# Tuning a minibinder against a Phytoplasma DUF2963 protein

The target is a DUF2963 domain-containing protein from Phytoplasma: MKTIIEKFINNGRKKFIGEYDKETETAIKQIHYQPDGTSIKCVYEYDKNNKKPFKKTYYRSDEKILKSVYEYDKATGKLVKYTYYQFDGKTINFVTEYNKNTGNKVKKTHYQSDGKTIRKITEY

The starting design is a 67-residue minibinder: MTEEERERLKRNPFLVALLRYLMNELGMDVEDVLMVLHEVEDINPELAADIELAEKYIIEEERAEDQ

This is the structural model for those sequences.
């Protein structure tokens, strides 16, 4: 059973909306808003077993303009992927991948302006 | 990034000092610098516009170094 939790700042504008599973006592998803209370700042998605985020999505000040995505290994809780978008919020600038056990960088893929053609790859 | 944007960024001594420290003294990669700037914005939301300029600067510097 999901429960929706809303929190507000002093001026009555939304601070965040959260989904919570009462049976497992876990957060499912949180949407955090910019100070205007309408533009999305970030979205956290949670793993029900370890109760930690497995994905964090960040937006630029403009609503729906994607900025970056963090992805975590559910077993170790370590960052495994960081995707950074160009300022259009649609095309990937680069992706960095990490070892789930050590947290060390493994590979970084840089894309051309089209977000499809590889510009260079760095291996660690 | 325009010359006006560069001048605006230069007039923020905190961000200029932070970028020099992270990039030059610590030698951080771009993604690590971007992650630090994100944390600074969380604590100091009033810096959001200047932080966006700092991000543009970093991305342009990285691409210029590849050429």
């Amino acid at each position: 059973m999901k429960t929706i939790i809303e929190k507000f700042i002093n001026n009555g504008r939304k601070k965040f909306i959260g989904e919570y599973d009462k049976e497992t006592e876990t957060a499912i998803k949180q949407i955090h808003y910019q100070p205007d209370g309408t533009s999305i700042k970030c979205v956290y998605e949670y793993d029900k077993n370890n109760k930690k985020p497995f994905k964090k999505t960040y937006y630029r000040s403009d609503e729906k303009i994607l900025k970056s995505v963090y992805e975590y290994d559910k077993a170790t809780g370590k960052l495994v992927k960081y995707t950074y978008y160009q300022f259009d919020g649609k095309t990937i600038n680069f992706v960095t991948e990490y070892n789930k056990n050590t947290g060390n960088k493994v590979k970084k893929t840089h894309y051309q302006s089209d977000g499809k053609t590889i510009r260079k790859i760095t291996e660690y | 990034m325009t010359e006006e944007e560069r001048e605006r960024l230069k007039r923020n001594p905190f961000l200029v000092a932070l970028l020099r420290y992270l990039m030059n003294e610590l030698g951080m990669d771009v993604e690590d610098v971007l992650m630090v700037l994100h944390e600074v914005e969380d604590i100091n939301p009033e810096l959001a516009a200047d932080i966006e300029l700092a991000e543009k600067y970093i991305i342009e510097e990285e691409r210029a170094e590849d050429q």

The site lies mostly on the target's β-strands. It mixes aromatic residues, including Tyr58, Tyr70, Tyr82, Tyr84 and Phe94, with basic ones such as Lys67, Lys105, Lys108 and Arg119. The binder meets it mainly through its third and fourth helices.

Nothing here was tested in a lab: the structures and the effects on binding all come from computation. Each step makes one substitution in the current lead, which at first is the starting design.

## Step 1: E31A

The binder's Glu31, in helix 3, lies against the target's Tyr82 and Phe94, hydrogen-bonds to Thr96 and forms salt bridges with Lys105 and Lys108. Would alanine here be worth keeping?

Prediction: No, modelled binding declines.

Ala31 only grazes the target's Tyr82, Phe94 and Thr96. A methyl group probably has too little reach to fill this spot, and it offers the lysines no charge.

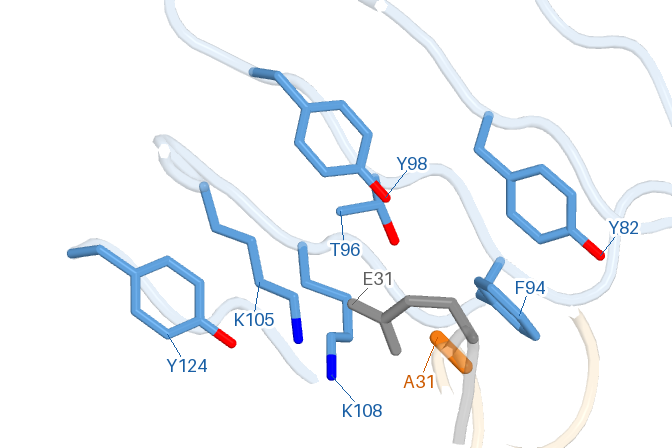
E31A beside the target's Tyr82, Phe94, Thr96, Lys105 and Lys108, with the old side chain gray, the new one orange and target residues blue. In every panel, a dashed line is a polar contact in that particular model; some don't hold up in repeat predictions, and the text doesn't count them.

## Step 2: E41R

Further along helix 3, Glu41 pairs with the target's Lys67. Is swapping it for arginine likely to hurt the interaction?

Prediction: Yes, it likely does.

Arg41 finds a hydrogen bond to the backbone of the target's Tyr59, but brings a positive charge close to Lys67. Turning attraction into repulsion seems to cost more than the new bond returns.

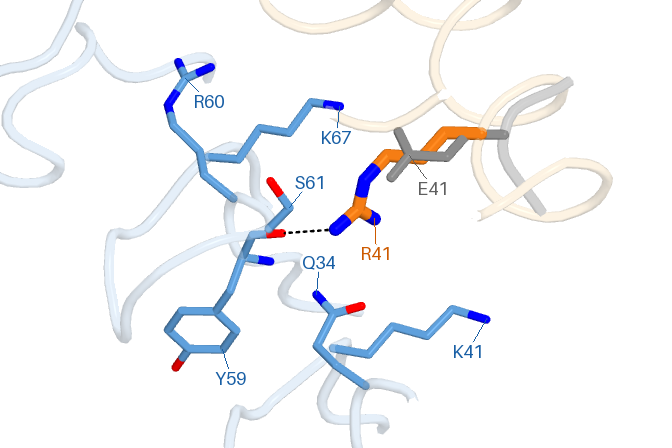
E41R with the target's Lys41, Tyr59, Arg60 and Lys67.

## Step 3: E55F

Glu55, in helix 4, forms salt bridges with the target's Arg60 and Lys67 and hydrogen-bonds to Tyr84. Does the binder attach better with phenylalanine there?

Prediction: No, it is expected to attach far less well.

No reliable pose emerges, so the new contacts are unknown. A nonpolar ring cannot replace those charged and polar interactions, which plausibly explains the drop.

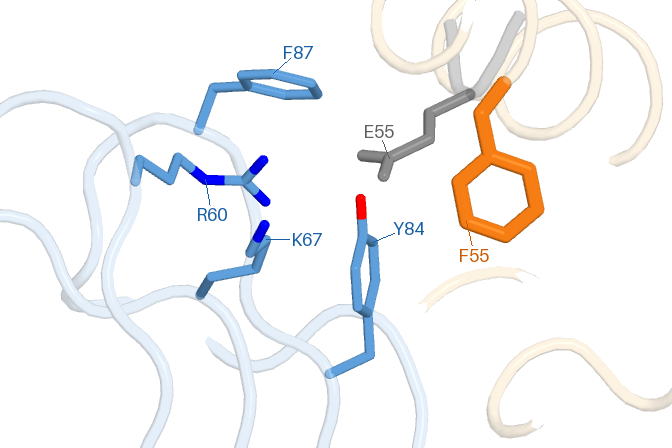
E55F with the target's Arg60, Lys67, Tyr84 and Phe87.

## Step 4: E31I

The binder's Glu31 touches both the aromatic rings and the lysines of its target patch. Could hydrophobic isoleucine boost affinity?

Prediction: No, it likely reduces binding.

Ile31 rests on the target's Tyr82, Phe94 and Lys108 but makes no salt bridge or hydrogen bond. The binder's Asp29 takes up a pairing with Lys108, while its Glu62 loses one. Packing alone apparently cannot stand in for the carboxylate.

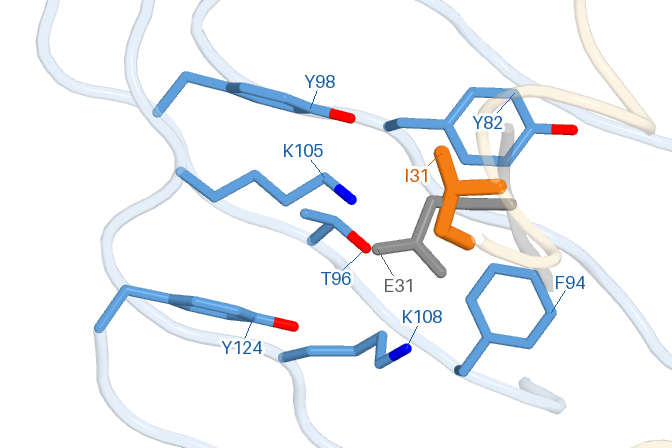
E31I with the target's Tyr82, Phe94, Thr96, Lys105 and Lys108.

## Step 5: K56R

Lys56, in helix 4, leans on Phe87 in a target loop. Is arginine worth adopting for the sake of binding?

Prediction: Not especially; computed binding barely changes.

Arg56 leans on the same ring. Both side chains are long and positive, so they probably do the same job. The current lead keeps its lysine.

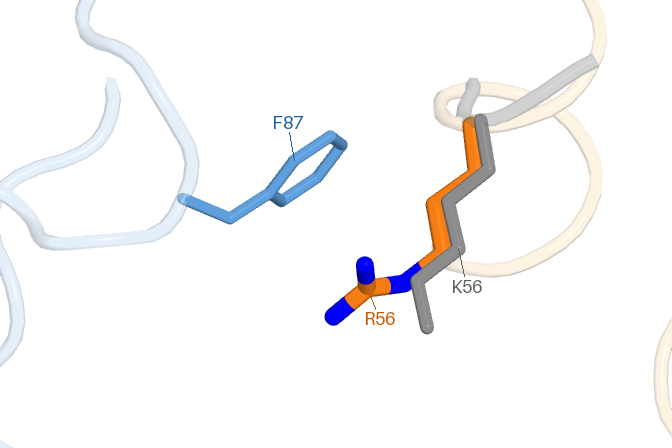
K56R with the target's Phe87.

## Step 6: M35L

Met35, in helix 3, nestles against the target's Tyr70 and Tyr82. Would leucine harm the interaction?

Prediction: Yes, the modelled interaction weakens.

Leu35 keeps the target's Tyr70 but loses Tyr82, and the binder's Glu55 lets go of Arg60 and Tyr84. Methionine's longer, unbranched chain may be what lets it span the tyrosines.

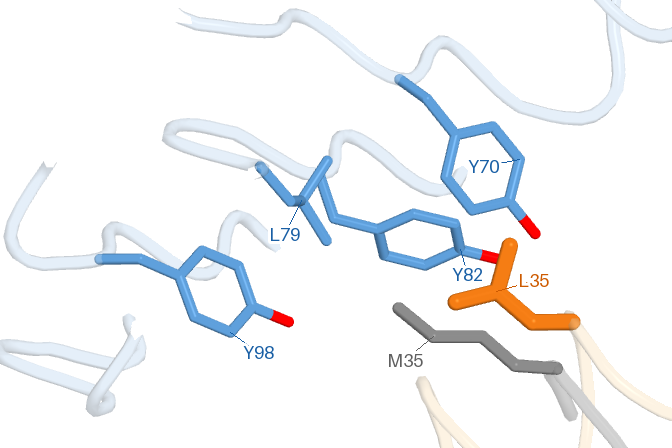
M35L with the target's Tyr70, Leu79, Tyr82 and Tyr98.

## Step 7: E31Y

The binder's Glu31 sits on the target's Tyr82 and Phe94, within reach of Lys105 and Lys108. With tyrosine in its place, does the binder hold on better?

Prediction: No, its computed hold is much weaker.

The complex cannot be placed with confidence, so any explanation is tentative. Tyrosine removes the negative charge, and its ring may also be too bulky here.

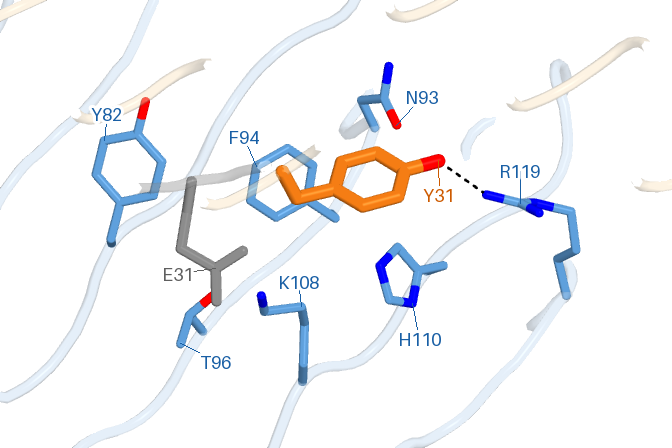
E31Y with the target's Tyr82, Phe94, Thr96, Lys108 and His110.

## Step 8: D66A

Asp66, at the end of helix 4, pairs with the target's Arg119 and Lys120. Might alanine raise affinity?

Prediction: No, affinity likely falls.

Ala66 merely brushes the target's Arg119, and the binder's Glu62 and Arg63 lose their links to Lys108 and the Tyr111 backbone. Despite some gains elsewhere, the result suggests that the aspartate helps hold down this end of the helix.

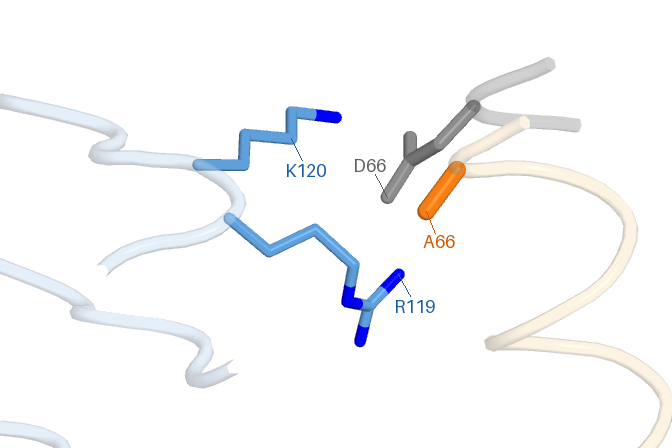
D66A with the target's Arg119 and Lys120.

## Step 9: L34F

Leu34, in helix 3, packs against the target's Tyr84 and Phe94. Would phenylalanine be worth keeping?

Prediction: Not particularly; modelled binding stays about the same.

Phe34 touches Tyr84 but not Phe94. The binder's Met35 and His38 gain contacts while its Glu41 and Glu55 lose some, and these changes may cancel. The substitution is not carried forward.

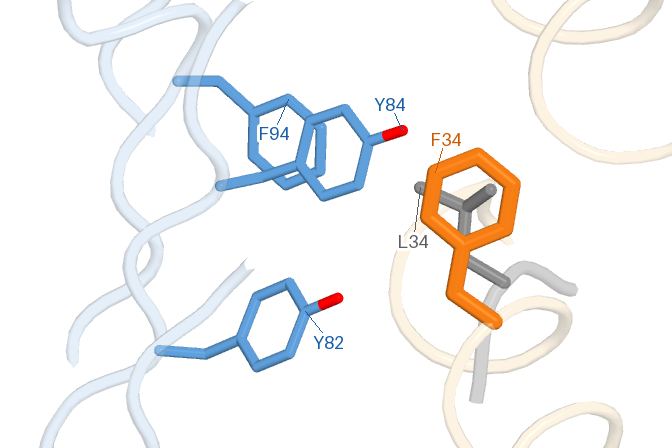
L34F with the target's Tyr82, Tyr84 and Phe94.

## Step 10: V30S

Val30, at the start of helix 3, rests on the target's Phe94. Is serine likely to hurt binding?

Prediction: No, it should actually help.

Ser30 hydrogen-bonds to the target's Lys108, and the binder's Glu62 settles against His110. With a lysine so near, a small polar group seems more useful than valine's hydrophobic contact. V30S joins the current lead.

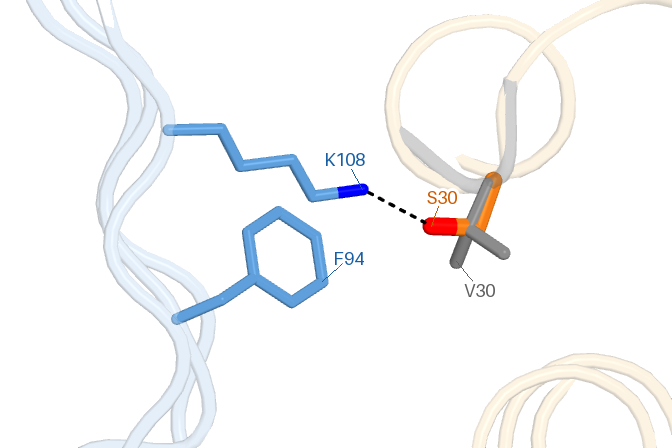
V30S with the target's Phe94 and Lys108.

## Step 11: L34I

The binder's Leu34 lies against the target's Tyr84 and Phe94. Does its isomer, isoleucine, make the binder attach better?

Prediction: No, attachment is expected to be far weaker.

Ile34 keeps only Tyr84. The binder's His38 moves its hydrogen bond from the target's Tyr58 to Lys67, and its Glu41 loses that lysine. L34F shed some of the same contacts without a predicted penalty, so those losses alone do not explain the drop. Isoleucine's branch next to the backbone may fit this helix position poorly.

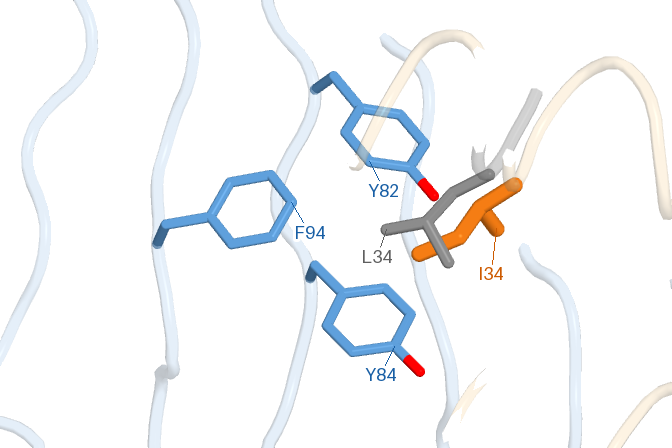
L34I with the target's Tyr82, Tyr84 and Phe94.

## Step 12: E31P

Near the start of helix 3, Glu31 still combines aromatic packing with salt bridges to the target's Lys105 and Lys108. Could proline strengthen binding?

Prediction: No, it likely weakens binding sharply.

Pro31 touches the target's Tyr82, Phe94, Thr96 and Lys108, but has no charge. The binder's Met35 also loses Tyr82, and its His38 trades a hydrogen bond to Tyr58 for one to Tyr70. Proline's rigid ring may be shifting the helix, adding to the cost of the lost salt bridges.

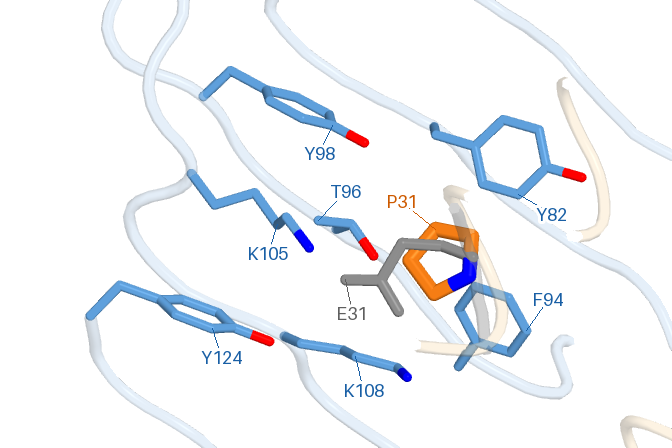
E31P with the target's Tyr82, Phe94, Thr96, Lys105 and Lys108.

## Step 13: L34F

The binder's Leu34 contacts the target's Tyr84 and Phe94 as before, but the current lead now carries Ser30. Is phenylalanine worth adopting in this setting?

Prediction: Not really; computed binding hardly moves.

This time Phe34 reaches both rings, with a mix of gains and losses elsewhere. The position appears to accept a larger hydrophobic side chain without rewarding it, and leucine stays.

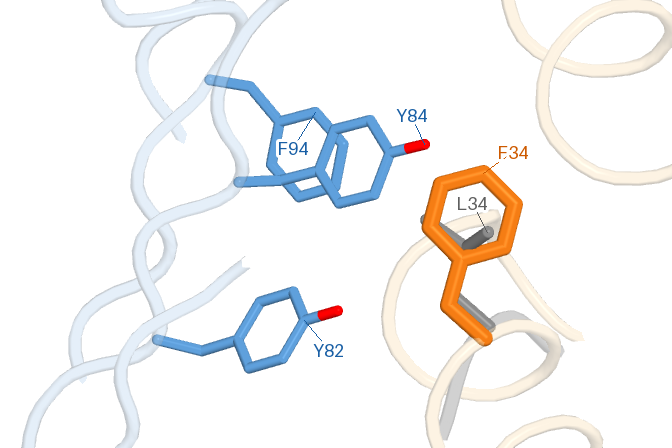
L34F with the target's Tyr82, Tyr84 and Phe94.

## Step 14: E55Q

The binder's Glu55 engages the target's Arg60, Lys67 and Tyr84. Would glutamine, similar in shape but neutral, damage the interaction?

Prediction: Yes, the expected damage is large.

Gln55 makes only a hydrogen bond to Lys67, and the binder's Glu41 loses its salt bridge to that lysine. Since size hardly changes, this result and E55F together point to the negative charge as what matters.

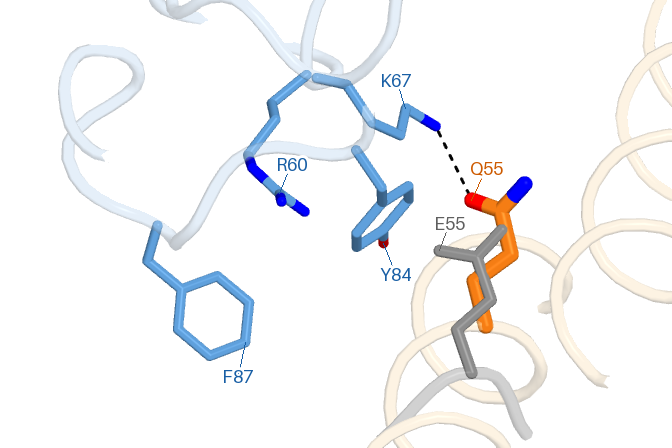
E55Q with the target's Arg60, Lys67, Tyr84 and Phe87.

## Step 15: E62R

Glu62, in helix 4, pairs with the target's Lys108 and lies against His110. Does arginine give the binder a better grip?

Prediction: No, the modelled grip is far worse.

Arg62 finds no stable partner and the binder shifts on the target, with its Ser30 losing Lys108 and its Glu31 leaving Tyr82. Repulsion from Lys108 is a likely trigger.

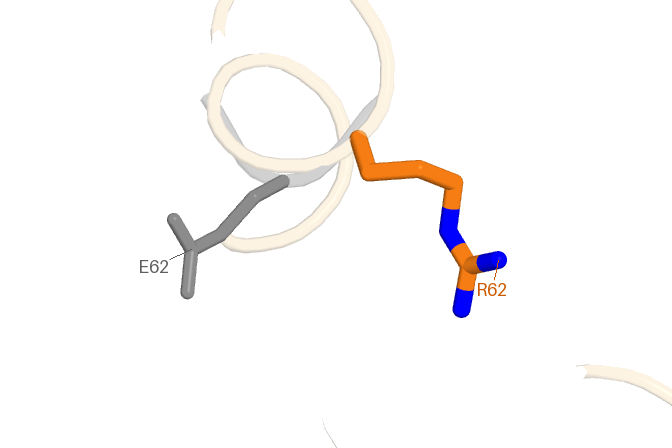
E62R, with the old binder overlaid on the new pose and no target residue near enough to draw.

## Step 16: D29A

Asp29, in the loop before helix 3, forms a salt bridge with the target's Lys105. Could alanine boost affinity?

Prediction: Yes, it likely boosts binding.

Ala29 scarcely reaches Lys105. The binder's Glu55 gains contact with the target's Phe87, while its Glu31 loses Thr96. These contacts do not explain the gain, though the bridge may have been redundant, since the binder's Glu31 and Asp32 also pair with Lys105. D29A joins V30S in the current lead.

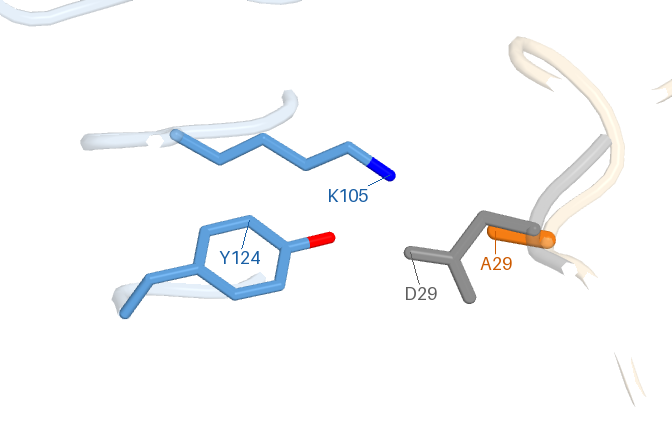
D29A with the target's Lys105 and Tyr124.

## Step 17: H38Q

His38, in helix 3, lies against the target's Tyr58 and hydrogen-bonds to it. Would glutamine be worth keeping?

Prediction: Yes, computed binding improves.

Gln38 stays against Tyr58 and hydrogen-bonds to the target's Lys67. The binder's Asp42 now packs and bonds with Tyr58, and its Glu41 adds a backbone hydrogen bond with the target's Lys41, though helix 4 gives up some packing. A flexible amide may let this polar network settle better. H38Q is carried forward.

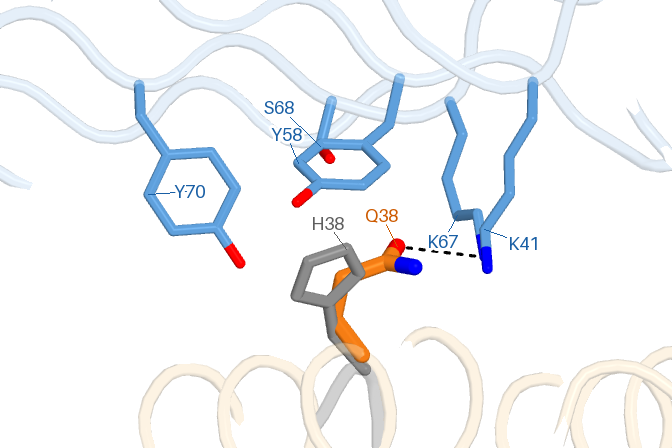
H38Q with the target's Lys41, Tyr58, Lys67 and Tyr70.

## Step 18: I59V

Ile59, in helix 4, sits on the target's Tyr84. Is trimming it to valine likely to hurt?

Prediction: No, the interaction probably stays the same.

Val59 keeps Tyr84 and also touches the target's Phe87, so the extra carbon seems dispensable. The current lead retains isoleucine.

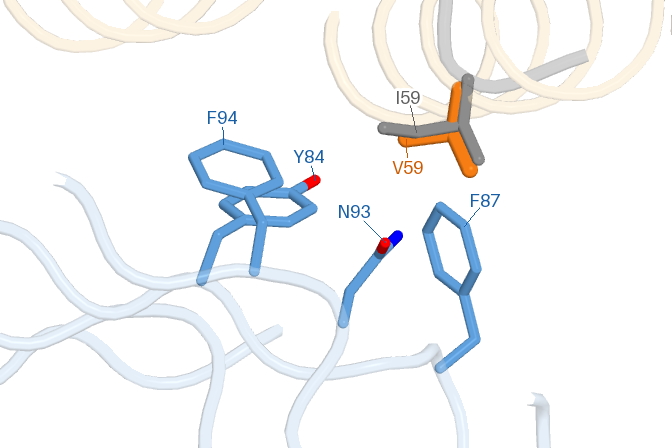
I59V with the target's Tyr84, Phe87, Asn93 and Phe94.

## Step 19: Q38F

The binder's Gln38 rests on the target's Tyr58 and hydrogen-bonds to Lys67. Does the binder attach better with phenylalanine there?

Prediction: No, it is expected to attach much less well.

The modelling yields no trustworthy pose. Histidine and glutamine can both hydrogen-bond here, whereas phenylalanine's side chain cannot, and its larger ring may crowd the site.

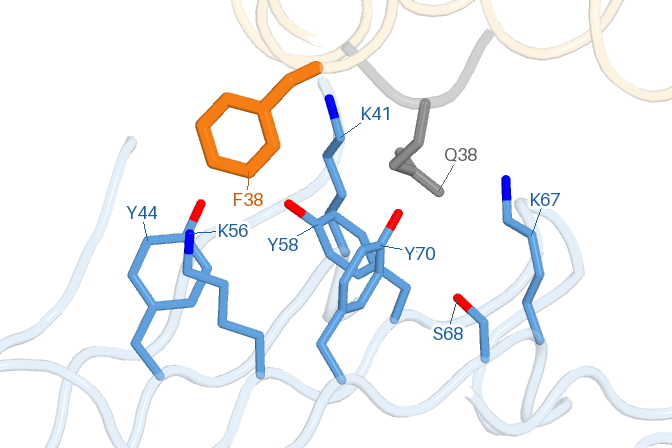
Q38F, overlaid on the earlier design's pose, with the target's Lys41, Tyr58, Lys67 and Tyr70.

## The final design

The best design overall carries D29A, V30S and H38Q: MTEEERERLKRNPFLVALLRYLMNELGMASEDVLMVLQEVEDINPELAADIELAEKYIIEEERAEDQ

It is predicted to bind far better than the starting design, and its interface is modelled with confidence.

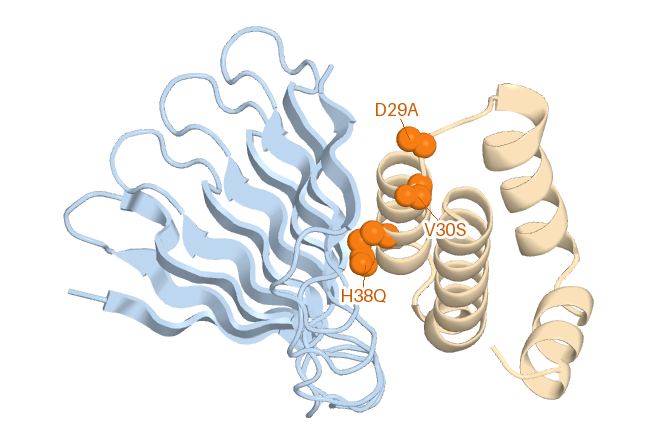
The whole final complex, with the target pale blue, the binder pale orange and the side chains that differ from the start as orange spheres.

## What this target wants from a binder

Above all, the predictions favor acidic side chains facing the target's basic residues: binder Glu31 at Lys105 and Lys108, Glu41 at Lys67, Glu55 at Arg60 and Lys67, Glu62 at Lys108, and Asp66 at Arg119 and Lys120. Not every salt bridge earns its place, however, as alanine is preferred to aspartate at binder position 29.

Against the target's aromatic rings, they favor well-shaped hydrophobic residues: leucine or phenylalanine at binder position 34, methionine at 35, and isoleucine or valine at 59. Lysine and arginine do equally well at 56. Next to the target's lysines, neutral hydrogen-bonding side chains are preferred, with serine at binder position 30 and glutamine at 38.

The largest predicted losses mark what to avoid in the binder: removing the charge at 55, reversing it at 62, isoleucine at 34, proline at 31, and bulky aromatic rings at 31, 38 or 55.